Reading a nanobody interface on FeoA

The nanobody in this post covers a patch made of one face of a helix, the loop that follows it and the neighbouring strands, where exposed hydrophobic side chains lie among charged ones. That surface belongs to a bacterial ferrous iron transporter protein of the FeoA subunit family.

Target sequence: MSISLDRIPAGKIVRILRIEGGLRCRQCLADLGVLPGETIKIIRSAPFAGPILAEVNGTKFMLGRGMATKVIVEDID

Starting nanobody: EVQLVESGGGLVQPGGSLRLSCAASGFISSIKAMGWFRQAPGQEREFVALIFLRNGQTDYSDSARGRFTISRDNAKNTVYLQMNSLKPEDTGVYFCAAWTNPRFVYDLEGAYWGQGTQVTVSS

Predicted starting complex, target first:
């Protein structure tokens, strides 16, 4: 089962399946460590389409909802 | 220090299939990802597919997803691109790429490149 990252609640850890965006979008996400196969934790999810605080491999970063919609993830249970 | 050799290109009718191969040699233990880009005349190189060698995870462009499959043979240090349901717009030179840093896998200037193999889809 896969959904976009913007729909994952805070506190959840999921696996990144793919990036649905152009090459520039993929490169920007790759620079943050957001790559297919990596896990990502949602630390905080601001309401009303606000940014997401996330963590990959110990590095925290803010991600806008527009970019988060392009990150397709799966529940690792 | 890393050399890539593509093969398997050719002329095929629309709806047909081809399998491209890319053999890596040299200092291959440093390679973390491999993939394919293509370039039509007068166009920039376009991402097609990639595979991360650590965990086998793949990524595809929207135009490739569902039609193309990237895979690898670790015993031969070779990756393959199986291309099905080919269309005339798939015509171009297909380049193998390799990266030693997985964070650069979409960065054209961070890749080692092969010479390319021509794929022509034409009635």
């Amino acid at each position: 089962m896969s959904i976009s990252l913007d729909r994952i609640p805070a506190g959840k850890i999921v696996r990144i399946l793919r990036i649905e965006g152009g090459l520039r979008c993929r490169q920007c996400l790759a620079d943050l460590g957001v790559l297919p196969g990596e896990t990502i934790k949602i630390i905080r999810s601001a309401p009303f389409a606000g940014p997401i605080l996330a963590e990959v491999n110990g590095t925290k970063f803010m991600l806008g909802r527009g970019m988060a919609t392009k990150v397709i993830v799966e529940d690792i249970d | 220090e890393v050399q890539l050799v593509e093969s398997g290109g050719g002329l095929v009718q629309p709806g047909g299939s081809l399998r491209l191969s890319c053999a890596a040699s040299g200092f291959i233990s440093s390679i973390k990802a491999m993939g394919w880009f293509r370039q039509a005349p007068g166009q920039e190189r376009e991402f097609v597919a990639l595979i991360f060698l650590r965990n086998g995870q793949t990524d595809y462009s929207d135009s490739a997803r569902g039609r193309f499959t990237i895979s690898r043979d670790n015993a031969k240090n070779t990756v393959y691109l199986q291309m099905n349901s080919l269309k005339p717009e798939d015509t171009g030179v297909y380049f193998c790429a390799a990266w030693t840093n997985p964070r650069f896998v979409y960065d054209l200037e961070g890749a080692y490149w092969g010479q390319g193999t021509q794929v022509t889809v034409s009635s």

Structures and outcomes are computed, not measured, with each effect read from a comparison of predicted interfaces. Residues are numbered sequentially along each chain, without an antibody scheme. Every mutation is in the binder, and each mutant is built on and compared with the working design, the best so far.

True or false: changing aspartate 59 to tryptophan, in CDR2, boosts predicted affinity?

Result: False, predicted affinity falls sharply. Asp59 forms a salt bridge with the target's Arg26 and rests against its Pro36, whereas the mutant cannot be placed reliably. Tryptophan removes the charge and adds bulk, and either could be responsible.

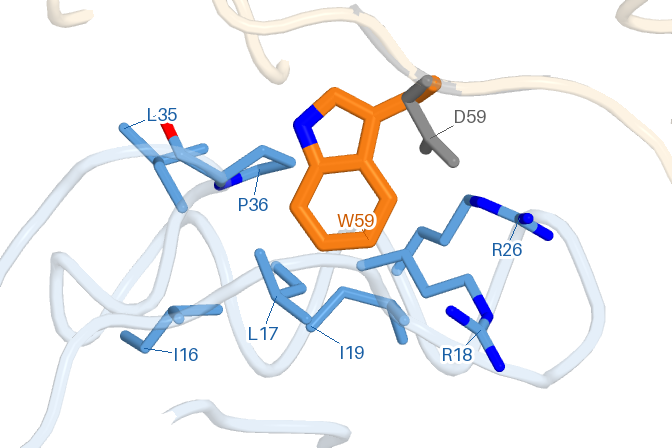
Aspartate 59 to tryptophan, overlaid on the earlier pose, with the old side chain gray, the new one orange and target residues, including Arg26 and Pro36, blue. Only one of the repeated predictions is pictured each time, with dashes for its possible hydrogen bonds; the text goes by what most predictions agree on, which may be fewer bonds.

Would phenylalanine 104 to glutamine and tyrosine 106 to glutamate, both in CDR3, be worth keeping?

Result: No, modelled binding declines steeply. Phe104 only grazes the target's Gln27, but Tyr106 lies across Leu23, Arg26, Gln27 and Ala30 of the target helix. No convincing complex emerges. Trading that broad ring for a charge is the likelier cause, though the pair does not isolate it.

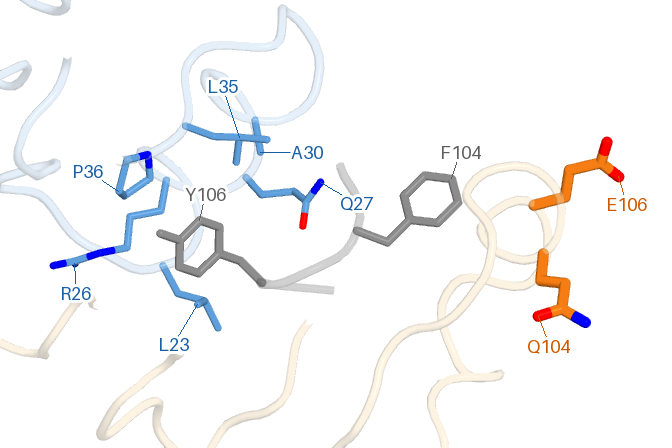
Tyrosine 106 to glutamate and phenylalanine 104 to glutamine, overlaid on the earlier pose beside the target's Leu23, Arg26, Gln27 and Ala30.

Does aspartate 107 to glutamate, in CDR3, weaken or strengthen binding?

Result: Neither, predicted binding is steady. A backbone hydrogen bond from Asp107 to the target's Gln27 gives way to packing, and the longer acid comes near the target's like-charged Asp31. The binder's Arg103 also loses its backbone hydrogen bond to that glutamine. These shifts seem to matter little overall, and the working design stays.

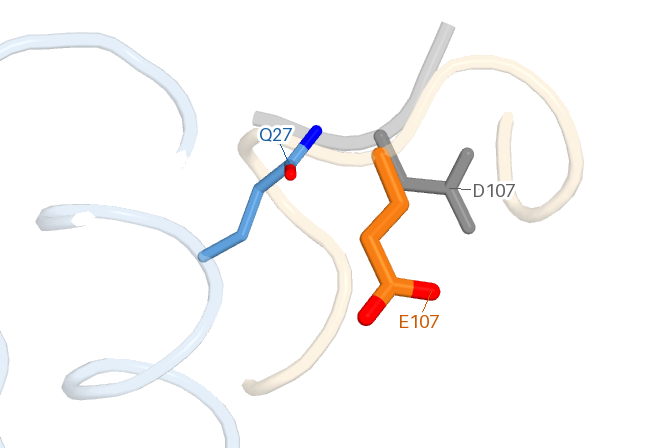
Aspartate 107 to glutamate, beside the target's Gln27.

Should we expect arginine 54 to tyrosine in CDR2, with arginine 103 to tyrosine in CDR3, to keep, gain or lose binding?

Result: It is expected to lose binding. Arg54 makes a salt bridge with the target's Glu38, while Arg103 hydrogen bonds to the target's Gln27 and Asp31 backbone. The mutant's placement is uncertain. Removing positive charge near these acids may hurt, but the blame cannot be divided.

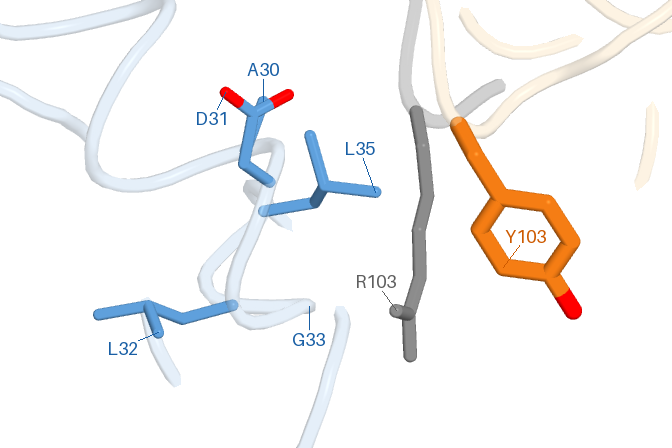
Arginine 103 to tyrosine, overlaid on the earlier pose near the target's Ala30, Asp31 and Leu35.

Does aspartate 59 to serine with tyrosine 106 to serine match, exceed or fall short of the working design?

Result: Its computed binding falls far short, with no dependable bound arrangement. Serine is small and neutral, so it probably replaces neither the salt bridge from Asp59 to the target's Arg26 nor the ring that Tyr106 lays on the helix.

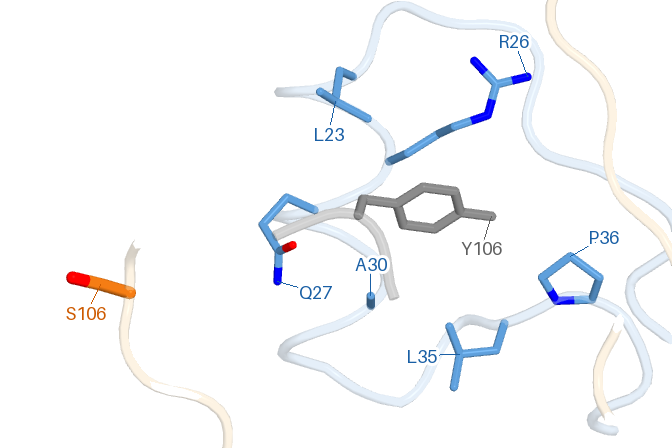
Tyrosine 106 to serine, overlaid on the earlier pose against the target's Leu23, Arg26, Gln27 and Ala30.

Does glutamine 57 to glutamate, in CDR2, make the binder stick better?

Result: No, predicted binding stays roughly where it was. Both side chains sit against the target's Pro36 and Gly37, and the binder's Arg103 picks up some packing on the target's Asp31. The similar shape appears to serve with or without a charge. The working design keeps glutamine.

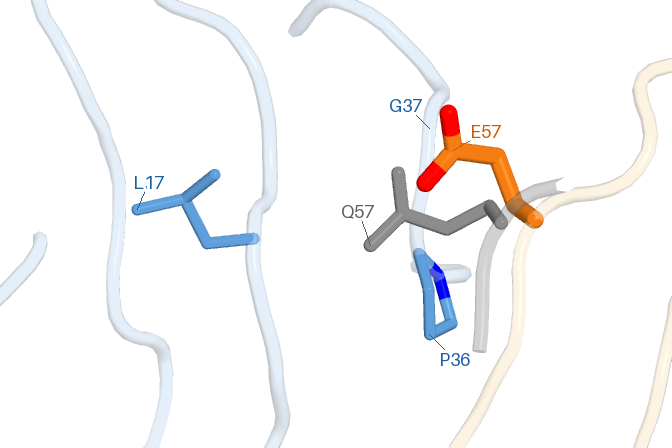
Glutamine 57 to glutamate, with the target's Leu17, Pro36 and Gly37.

True or false: lysine 32 to alanine in CDR1, together with aspartate 107 to serine, raises predicted affinity?

Result: True, predicted affinity goes up, and this becomes the working design. Position 32 has no consistent target contact before or after, and Ser107 merely brushes the target's Gln27, where aspartate made a backbone hydrogen bond. The contacts do not explain the gain, and neither mutation can claim it alone.

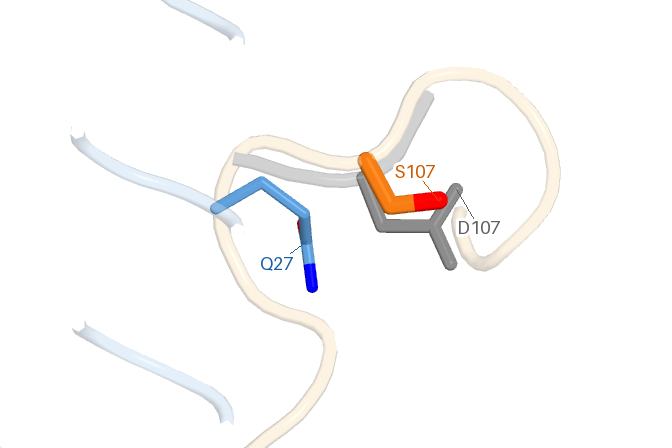
Aspartate 107 to serine, next to the target's Gln27.

Would tyrosine 106 to lysine be worth adopting?

Result: No, modelled binding drops heavily. In the working design Tyr106 presses against the target's Leu23 and Arg26, and with lysine the binder finds no reliable position. This mutation stands alone, so it ties the loss to position 106. A flexible, positive chain is probably a poor substitute for a ring beside a leucine and an arginine.

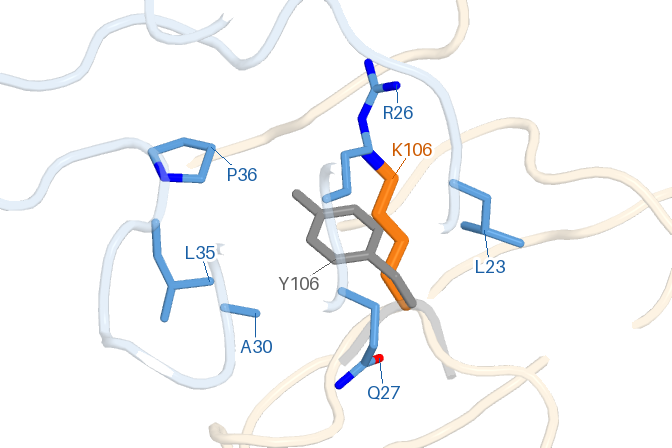
Tyrosine 106 to lysine, overlaid on the earlier pose by the target's Leu23 and Arg26.

Does arginine 103 to isoleucine, paired with serine 107 to methionine, weaken or strengthen binding?

Result: It weakens predicted binding. Arg103 leans on the target's Asp31 and hydrogen bonds to its backbone, while Ser107 hardly reaches the target's Gln27. Both replacements are hydrophobic and may suit these polar neighbours poorly, but the modelled complex is too uncertain to tell.

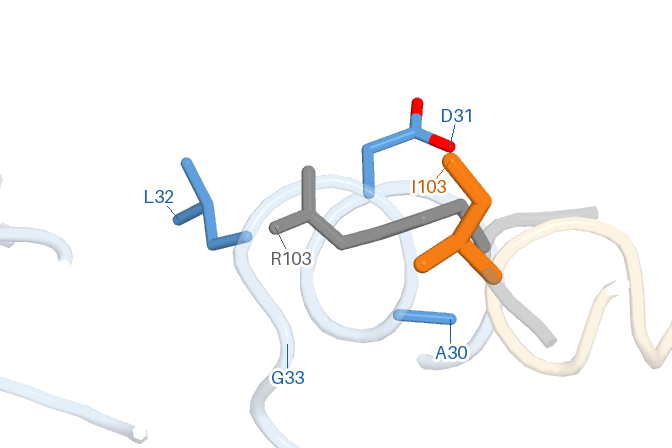
Arginine 103 to isoleucine, near the target's Ala30, Asp31, Leu32 and Gly33.

Is phenylalanine 52 to leucine in CDR2, with serine 107 to proline, likely to keep, gain or lose binding?

Result: It is predicted to lose a great deal. Phe52 covers the target's Leu35 and Pro36, Ser107 makes little contact, and the mutant has no trustworthy fit. Leucine may match the target loop less well, or proline may force an awkward bend in CDR3.

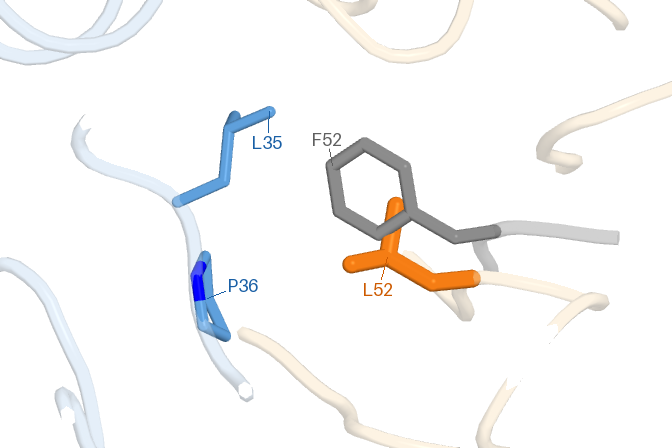
Phenylalanine 52 to leucine, against the target's Leu35 and Pro36.

How does phenylalanine 52 to isoleucine with phenylalanine 104 to glycine measure up to the working design?

Result: Its predicted binding falls short, and its position on the target is unresolved. Branched isoleucine may sit badly on the target's Leu35 and Pro36. Phe104 has no lasting target contact here, but glycine could still matter by loosening CDR3.

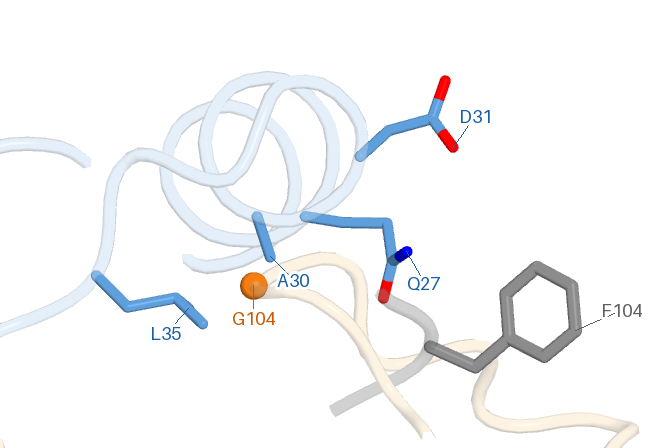
Phenylalanine 104 to glycine, overlaid on the earlier pose near the target's Gln27, Ala30, Asp31 and Leu35.

Does the binder hold on better with tyrosine 106 to asparagine and serine 107 to histidine?

Result: No, computed binding is much worse, and no clear binding mode appears. Losing the ring against the target's Leu23 and Arg26 would fit the earlier mutants at 106, although histidine in place of the lightly engaged Ser107 may contribute.

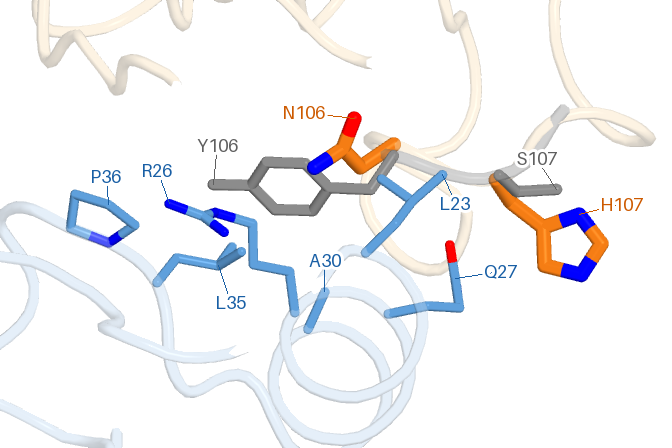
Tyrosine 106 to asparagine and serine 107 to histidine, overlaid on the earlier pose by the target's Leu23, Arg26 and Gln27.

True or false: phenylalanine 52 to arginine with arginine 103 to proline improves predicted affinity?

Result: False, predicted affinity goes down. The mutant cannot be positioned with confidence. Arginine brings a charge to where phenylalanine met the target's nonpolar Leu35 and Pro36, and proline constrains CDR3 where Arg103 met the target's Asp31. Either might be costly.

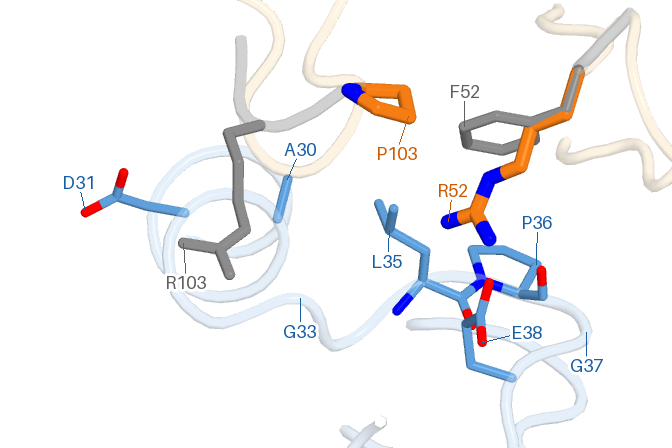
Arginine 103 to proline and phenylalanine 52 to arginine, overlaid on the earlier pose with the target's Asp31, Leu35 and Pro36.

Would phenylalanine 52 to methionine with arginine 103 to glycine be worth keeping?

Result: Yes, modelled binding improves greatly, and both mutations enter the working design. Met52 keeps the packing on the target's Leu35 and Pro36, while Gly103 gives up the hydrogen bond and only skims the target's Ala30 and Asp31. Elsewhere, the binder's Asn55 now hydrogen bonds to the target's Pro36 backbone and rests on its Gly37, and the binder's Val105 meets the target's Leu35.

A flexible hydrophobic chain at 52 and less bulk at 103 may let the loops settle more snugly, though their contributions cannot be separated. Arg103's contacts are evidently dispensable in this setting, so their loss alone may not explain the earlier mutants there.

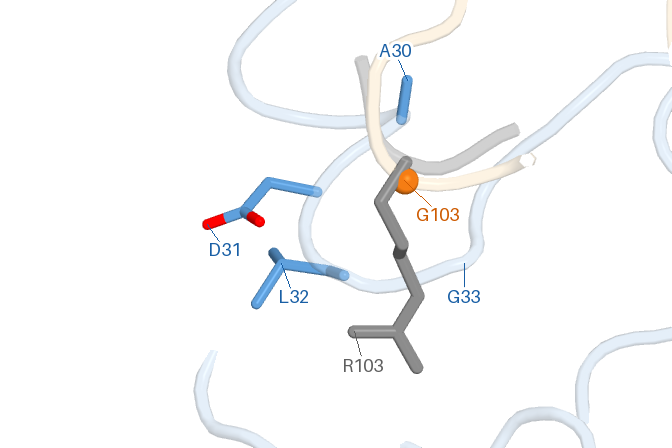
Arginine 103 to glycine, beside the target's Ala30, Asp31, Leu32 and Gly33.

Does aspartate 59 to glutamate weaken or strengthen binding?

Result: It weakens predicted binding severely. Glu59 keeps the salt bridge to the target's Arg26, and even adds packing on the target's Arg18 and Pro36 and a hydrogen bond to its Ile19 backbone. But the binder's Gln57 and Tyr60 lose their hydrogen bonds to the target's Leu17 and Arg26, respectively, and the binder's Tyr106 leaves the target's Leu35. The longer side chain seems to preserve its own pairing at the expense of the surrounding fit.

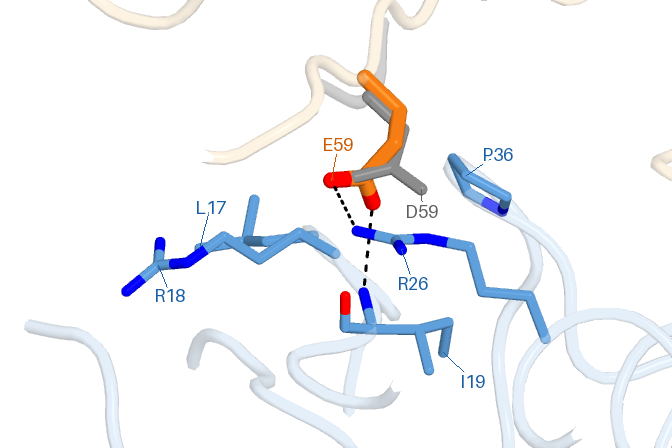
Aspartate 59 to glutamate, among the target's Arg18, Ile19, Arg26 and Pro36.

Is leucine 108 to threonine, in CDR3, expected to keep, gain or lose binding?

Result: It is expected to lose binding. Either residue makes only glancing contact with the target's Gln27, so the contacts offer no explanation. Leucine might help support the shape of CDR3.

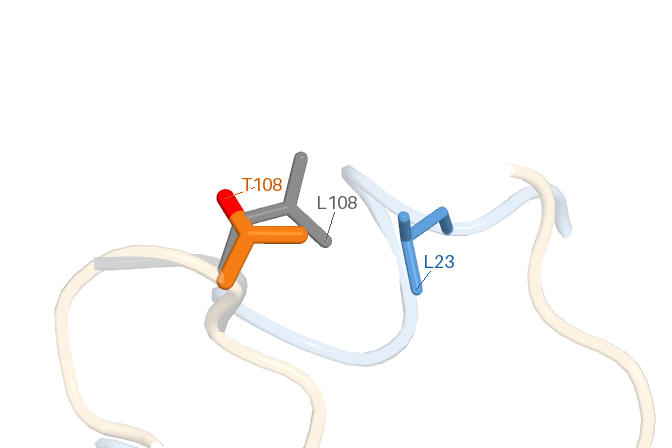
Leucine 108 to threonine, shown with the target's Leu23.

Does leucine 50 to proline with aspartate 59 to asparagine, both in CDR2, match, exceed or fall short of the working design?

Result: Its computed binding falls far short, and no credible complex forms. Leu50 ordinarily touches the target's Pro36, and proline could remove that packing and distort the binder's backbone. Asparagine has aspartate's size but lacks the charge for a salt bridge with the target's Arg26. Both may play a part.

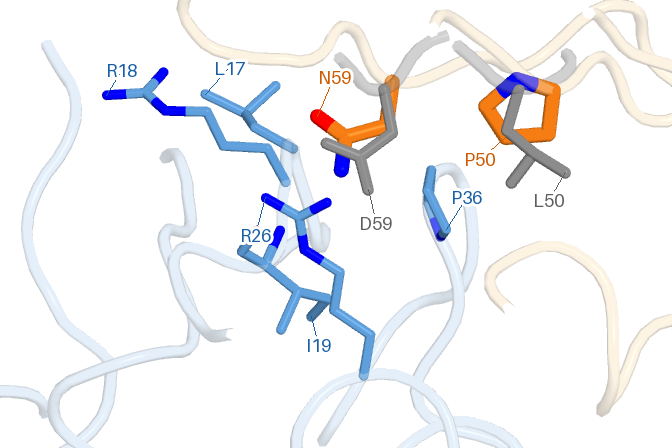
Aspartate 59 to asparagine and leucine 50 to proline, with the target's Arg18, Arg26 and Pro36.

Does valine 105 to threonine, in CDR3, make the binder stick better?

Result: Yes, predicted binding improves, and the mutation is carried forward. Threonine has much the same shape as valine and still lies against the target's Leu35, although the binder's Tyr106 loses touch with that leucine. A hydroxyl may suit a partly exposed spot, but no new contact accounts for the gain.

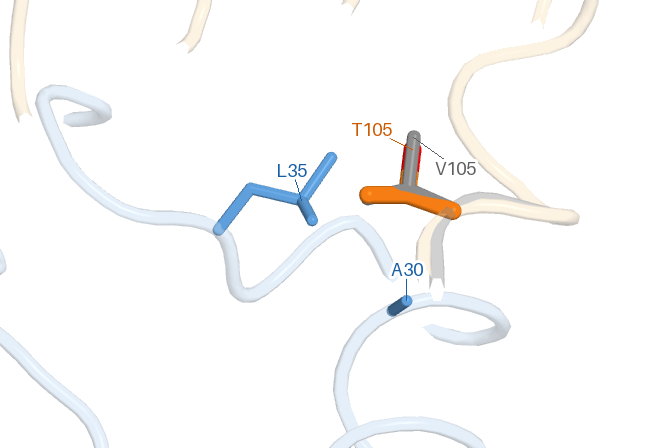
Valine 105 to threonine, beside the target's Ala30 and Leu35.

This mutant is the best of the series, with a confidently modelled interface and far better predicted binding than the start. It carries lysine 32 to alanine, phenylalanine 52 to methionine, arginine 103 to glycine, valine 105 to threonine and aspartate 107 to serine.

Final sequence: EVQLVESGGGLVQPGGSLRLSCAASGFISSIAAMGWFRQAPGQEREFVALIMLRNGQTDYSDSARGRFTISRDNAKNTVYLQMNSLKPEDTGVYFCAAWTNPGFTYSLEGAYWGQGTQVTVSS

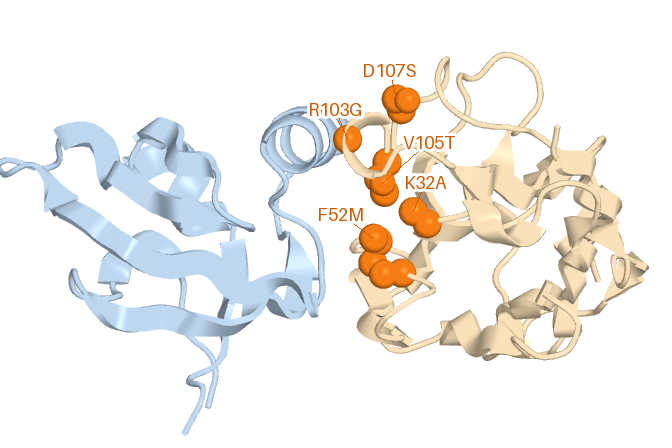
The whole final complex, with the target pale blue, the binder pale orange and the side chains that differ from the start as orange spheres.

For this target, the predictions favor a binder anchored around the target's Arg26 and Leu23. That means a short acid, aspartate, at binder position 59 for the salt bridge, and a tyrosine ring at 106 against the helix, supported by the framework's Phe37, Phe47 and Tyr60. Over the target's Leu35 and Pro36, they favor packing from the binder's Leu50, a flexible Met52 and a small Thr105. Around these, the binder's Asn55 and Gln57 hydrogen bond to the target backbone, and its Arg54 pairs with the target's Glu38.

The predictions also favor glycine at binder position 103 together with Met52, serine at 107 together with Ala32, and leucine over threonine at 108. They argue most strongly against lengthening or neutralizing Asp59 and against replacing Tyr106 with a small polar or charged residue. Every mutant that introduces proline also fares worse, though always alongside another mutation.